Student: The target is a bacterial lipocalin family protein: MSMIQTIVTSLFHGHSVKTDPMPDFNLERYLGEWHEIARLENWFERGLSRVLARYDRREDGSISVVNSGYDVRTGERKEARARAVAGDAPNHLKVYFVPLVYGRYEVAFLDENYTRSVVSGGSLNYLWLLARSPQLKDDELQPMLHCAEKLGYDTSRLIYANVQASPDK

The starting minibinder is: MTDEQKKALFELMKPFAYARAGLKAYNKKYNDPNVKKAIRILKDIMKILFVPALGVEIDENDDD

In silico complex, binder last:
């Protein structure tokens, strides 16, 4: 494999990101609705705004995942459903949109009131900043950005599609 | 790879995933060794085609 092919392969697969366990993470408190404040652009959310995730406990113990958003070009509402189960740490989930194959969901930052969350998808290409409110003030956002930067993410690439982004708010 | 190619691969992944799940359901009742082999082969095909392209993981502990 040539050096150019190695560089291209690395860019498409991303580098692995591992988040620390949070022993006190309480999944029941984490459930409910989360607004996407920012994301790294990804192939399944490109062109969506007002992205919302909803997590509910199912009777079988798994987590129902309902993600929604609006196509910015047409205004059409899109919805995707998945099922999440526990991963290798209290703050880690495996999210299945189809059987066998899952996306990593790893909470890297969570404030004590469970109102702001930074989620890693396990590589440098997948990052979400979530909140219970559709907008955040700048001082509420800065700790989330610091967390992402410590993990190695390029926060200048973040897309603020759910809100009119204003870093000074 | 383009976002459109990735979306197309994701749509192709769905029938593979559900066909494999169906074979597993069938084999809970019939325990056919050829079906067991097919379940493993489908997992390997999905690993080749979809995992690197879509940034997803395979559940290695998913039973054949």

Tutor: All structures and binding effects here are computed predictions, not experimental measurements.

Student: What does the first step, K7E/M46R in the binder, do?

Tutor: It brings a large predicted loss. Originally, binder K7 lies against target W43, and M46 against target L100. The variant cannot be placed reliably. A charge beside that leucine may be unfavorable, but either mutation could be responsible.

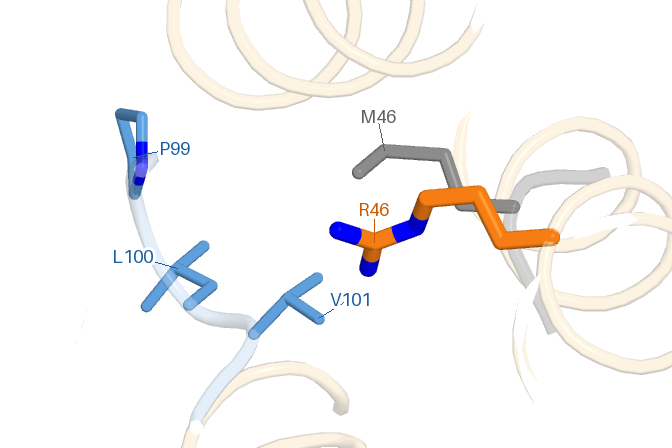
M46R near target P99, L100 and V101, with the old side chain gray, the new one orange and target residues blue. Throughout, dashed lines are the polar contacts of just the one model drawn; the text goes by what most predictions agree on, which may be fewer bonds.

Student: And L54H/E57N?

Tutor: Predicted binding is essentially unchanged, so the start remains the incumbent, our best design so far. Binder H54 still touches target W43, while its backbone hydrogen bond moves from W43 to Y126. N57 gives up target R104 but keeps the backbone pairing with Y102, which needs no particular side chain.

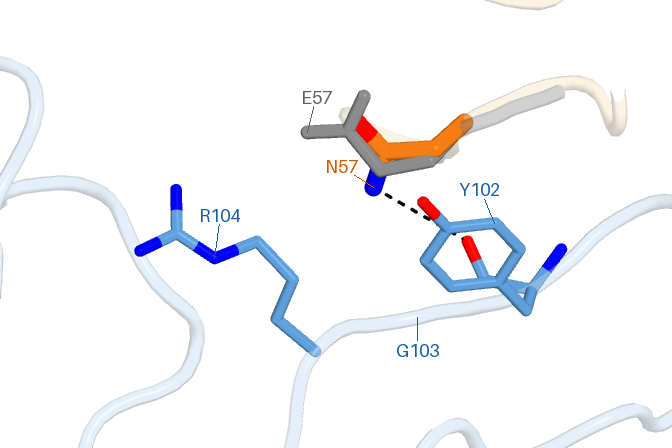
E57N beside target Y102, G103 and R104.

Student: What about D3E/P52F?

Tutor: No real change is predicted. The longer E3 still reaches target W43 and R46 but loses the salt bridge to R46. Neither proline nor phenylalanine at binder position 52 makes lasting contact with the target.

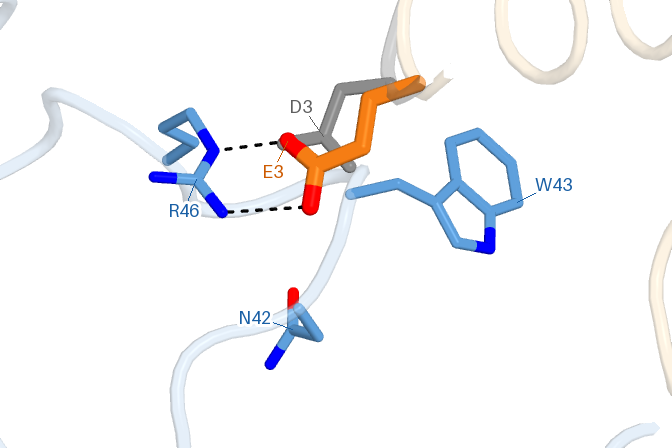
D3E with target N42, W43 and R46.

Student: How does F10L/E57R fare?

Tutor: It is predicted to match the incumbent, which stays. The smaller L10 keeps target W43 but loses F97. R57 puts a positive charge near target R104, yet retains the backbone pairing with Y102, which may explain the tolerance.

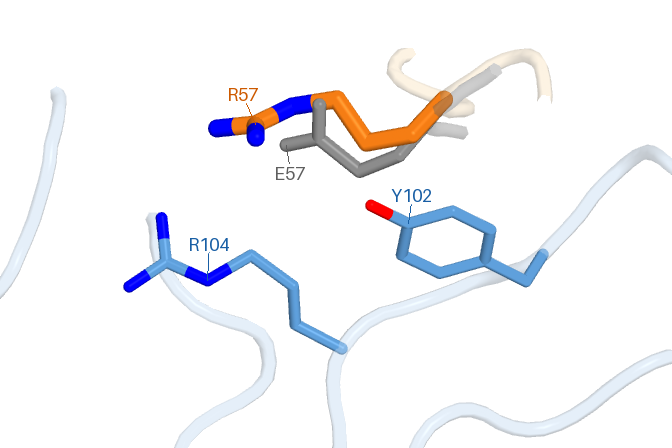
E57R alongside target Y102 and R104.

Student: What comes of K14W/L54F?

Tutor: A predicted gain, and both mutations carry forward. Binder K14 only grazes target V98, whereas W14 rests against V98 and P99. F54 stays on target W43, its backbone hydrogen bond shifting to Y126, and binder E57 gains a salt bridge to target R104. Covering more nonpolar surface plausibly helps, though neither mutation can be credited alone.

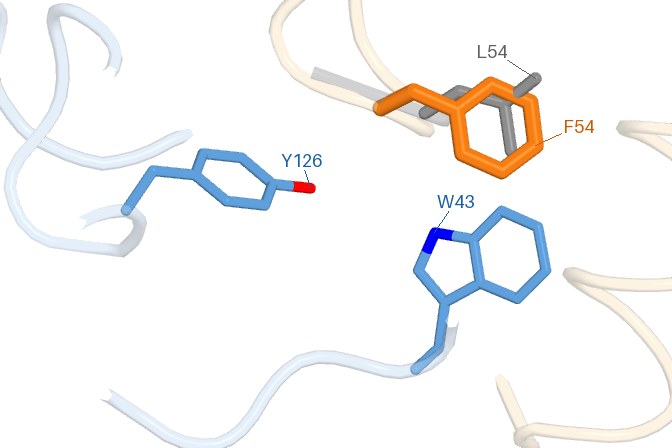
L54F with target W43 and Y126.

Student: And K43W/P52Y on that design?

Tutor: The pair is predicted to impair binding severely. The incumbent's K43 leans on target L100, while P52 has no stable partner. No dependable complex emerges, so crowding by the new rings is only a guess.

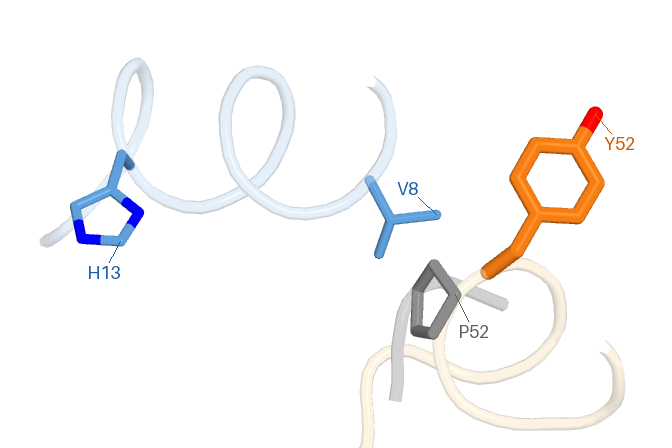
P52Y near target V8 and H13.

Student: What does E57I/D62Y do?

Tutor: Predicted binding stays level, and neither is kept. I57 loses the salt bridge but still contacts target Y102 and R104. Binder position 62, previously touching only target L100, now also reaches Y96 and P99. More contact does not automatically mean a better design.

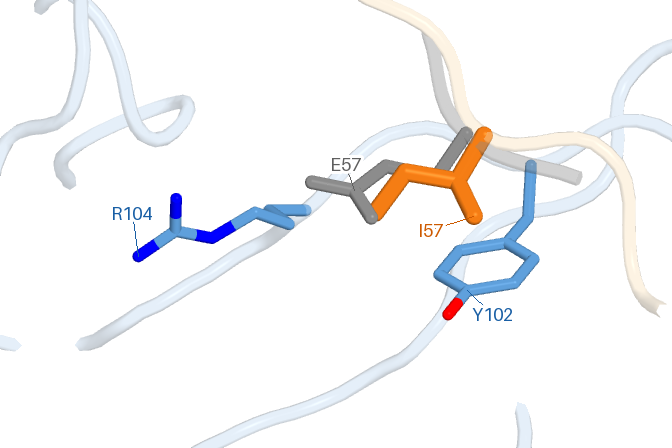
E57I next to target Y102 and R104.

Student: How about P52L/E57R/D59Y?

Tutor: The predicted loss is large, with no trustworthy placement. In the incumbent, D59 hydrogen-bonds to target Y96 and pairs its backbone with L100, an arrangement a bulky tyrosine might disrupt. E57R is tolerated earlier, but here it also removes a salt bridge, and P52L may contribute.

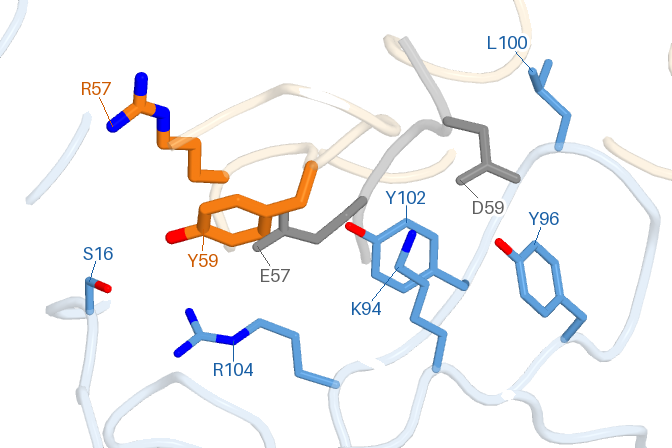
D59Y and E57R overlaid on the earlier design's pose, near target K94, Y96, L100, Y102 and R104.

Student: And P52N/E57N?

Tutor: This step is predicted to impair binding. N52, like the proline, finds no steady partner. N57 holds target Y102 but loses R104, and binder V56 slips off Y102. Losing R104 may matter, although E57N is tolerated alongside L54H, so the contacts do not settle the cause.

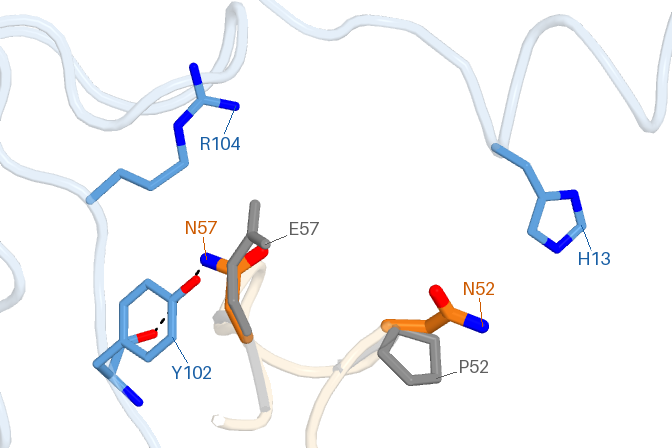
E57N and P52N with target H13, Y102 and R104.

Student: What happens with K6E/P52K/V56I?

Tutor: A large predicted loss follows. The incumbent's K6 lies along target W43, and V56 against target V101 and Y102. Reversing a charge or enlarging the valine could disturb those contacts, but the variant's position is too uncertain to tell.

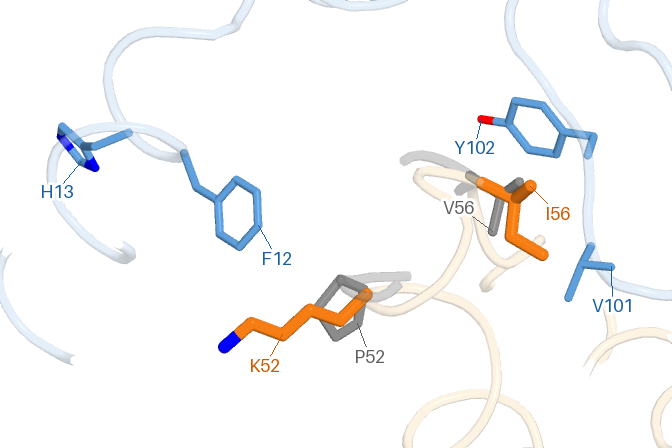
V56I and P52K near target F12, H13, V101 and Y102.

Student: What about M46L/D59E?

Tutor: Predicted binding falls sharply. Binder position 46 shifts from target L100 to V101. E59 keeps the hydrogen bonds to target Y96 and L100 and adds a salt bridge to K94, but leaves Y102. Elsewhere, binder M13 loses target V101, and E57 its salt bridge. Even these conservative mutations may shift the fit enough to outweigh a new charge pair.

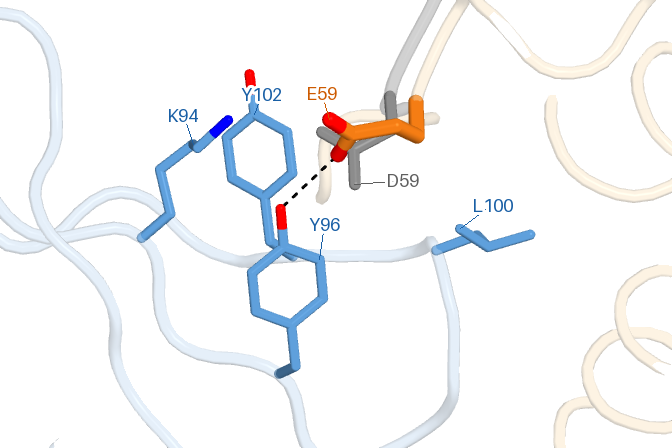
D59E among target K94, Y96, L100 and Y102.

Student: And A17G/E57Y?

Tutor: They are predicted to improve binding, giving a new incumbent. Y57 trades the salt bridge for ring contact with target H13, Y102 and R104, keeping the backbone pairing. G17 only brushes target V98, where alanine sits more firmly, while binder Y18 and A21 regain target P99 and W14 hydrogen-bonds to the backbone of target F97. Glycine may let the helix settle while tyrosine fills out the loop's contact, but their effects are not separated.

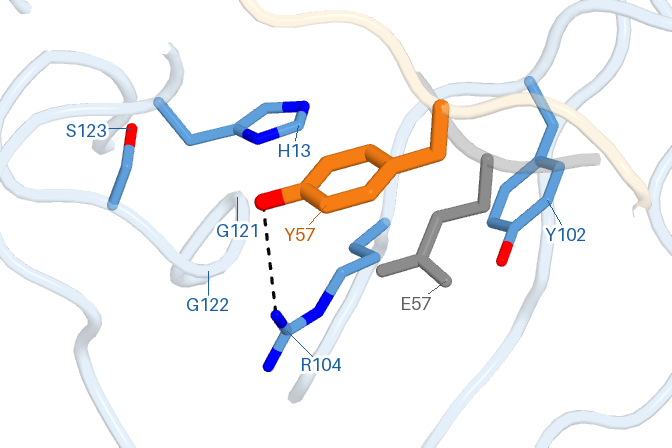
E57Y with target H13, Y102, R104 and G122.

Student: How does D3L/K6Y/F54V do?

Tutor: It gives a large predicted loss and no credible bound arrangement. Leucine cannot form D3's salt bridge to target R46, and binder K6 and F54 both contact target W43. Since D3E/P52F loses that bridge harmlessly, disturbance around W43 seems the likelier cause.

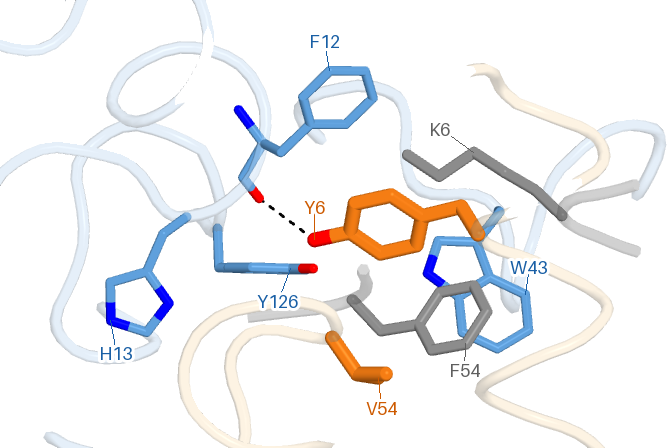
K6Y and F54V near target F12, H13, W43 and Y126.

Student: What of K6R/V56Y?

Tutor: Binding is predicted to suffer greatly. R6 stays on target W43. Y56 keeps target V101 and reaches F97, Y102 and G103, but binder Y18 and A21 leave target P99, and W14 loses its hydrogen bond. The larger ring may wedge the first helix away from that target loop.

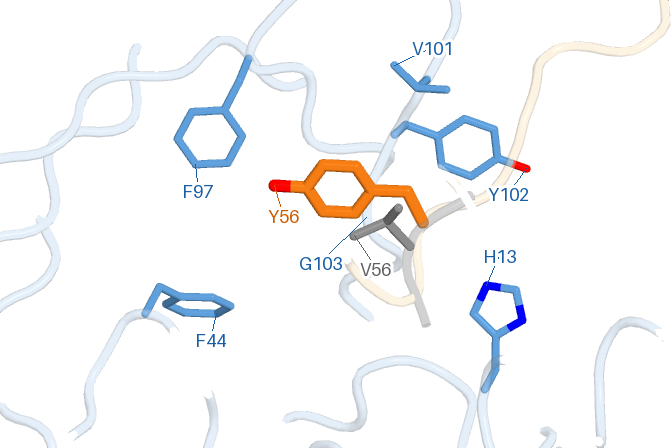
V56Y among target H13, F44, F97, V101, Y102 and G103.

Student: And W14K/D44T/N61D?

Tutor: This is a predicted gain, and all three are kept. The restored K14 merely skims target V98 and lacks tryptophan's hydrogen bond, while binder M13 regains target V101 and A21 moves from P99 to L100. Binder positions 44 and 61 have no persistent target contact before or after. The contacts do not clearly explain the gain, but W14 appears dispensable.

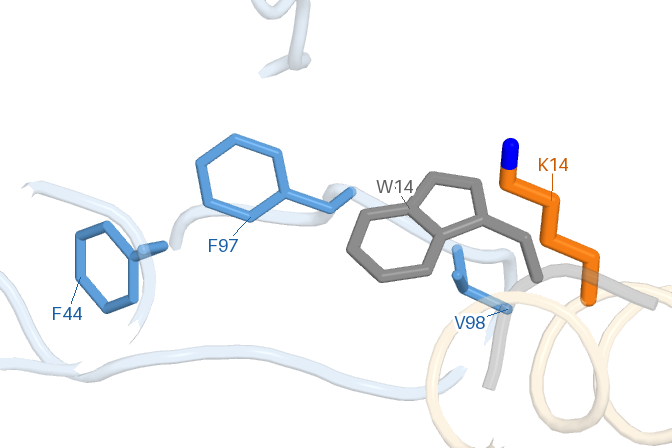
W14K beside target F44, F97 and V98.

Student: What does F10Y/M46I do?

Tutor: It is predicted to impair binding heavily. Y10 keeps target W43 and adds V98, and I46 meets target L100 where methionine only grazes V101. However, binder M13 loses target V98 and V101, and A21 loses L100. A hydroxyl in a nonpolar patch, or a branched side chain in the second helix, may displace those contacts.

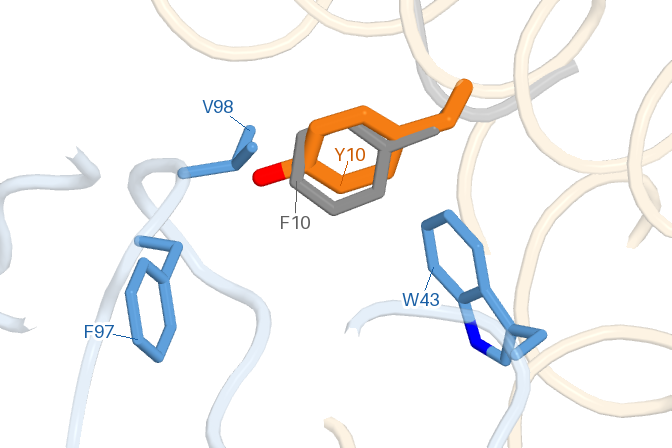
F10Y with target W43, F97 and V98.

Student: Which design comes out best overall?

Tutor: The incumbent carrying A17G/D44T/L54F/E57Y/N61D, a large predicted gain over the start with a confidently modelled interface: MTDEQKKALFELMKPFGYARAGLKAYNKKYNDPNVKKAIRILKTIMKILFVPAFGVYIDEDDDD

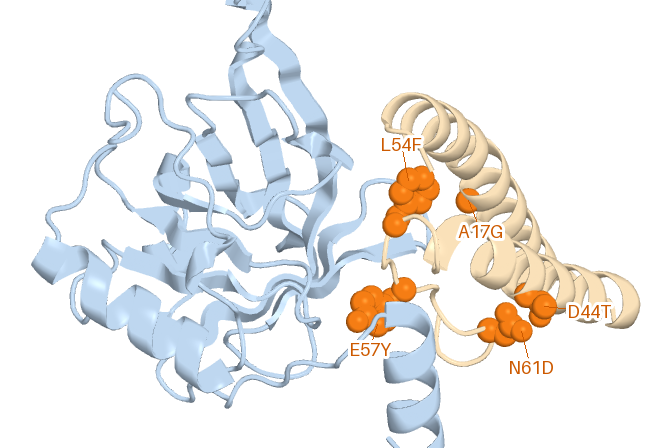
The final complex, with the target pale blue, the binder pale orange and side chains that differ from the start as orange spheres.

Student: So what does this target want from a binder?

Tutor: The predictions favor covering the target's nonpolar V98 to V101 loop, here with binder M13, Y18, R20, A21, V56 and I58. They also favor surrounding target W43 with lysine at binder position 6 and phenylalanines at 10 and 54, with D3 pairing with target R46 nearby.

In the binder's loop, they favor backbone hydrogen bonds from positions 57 and 59 to target Y102 and L100. Position 57 accepts varied side chains, with tyrosine in the best design, while 59 is best left as a short aspartate bonding to target Y96.

They argue against enlarging binder V56 or D59 and against replacing K6 or M46, although each warning comes from combined mutations. Added contacts offer little predicted benefit when they cost the binder its hold on the target's nonpolar loop.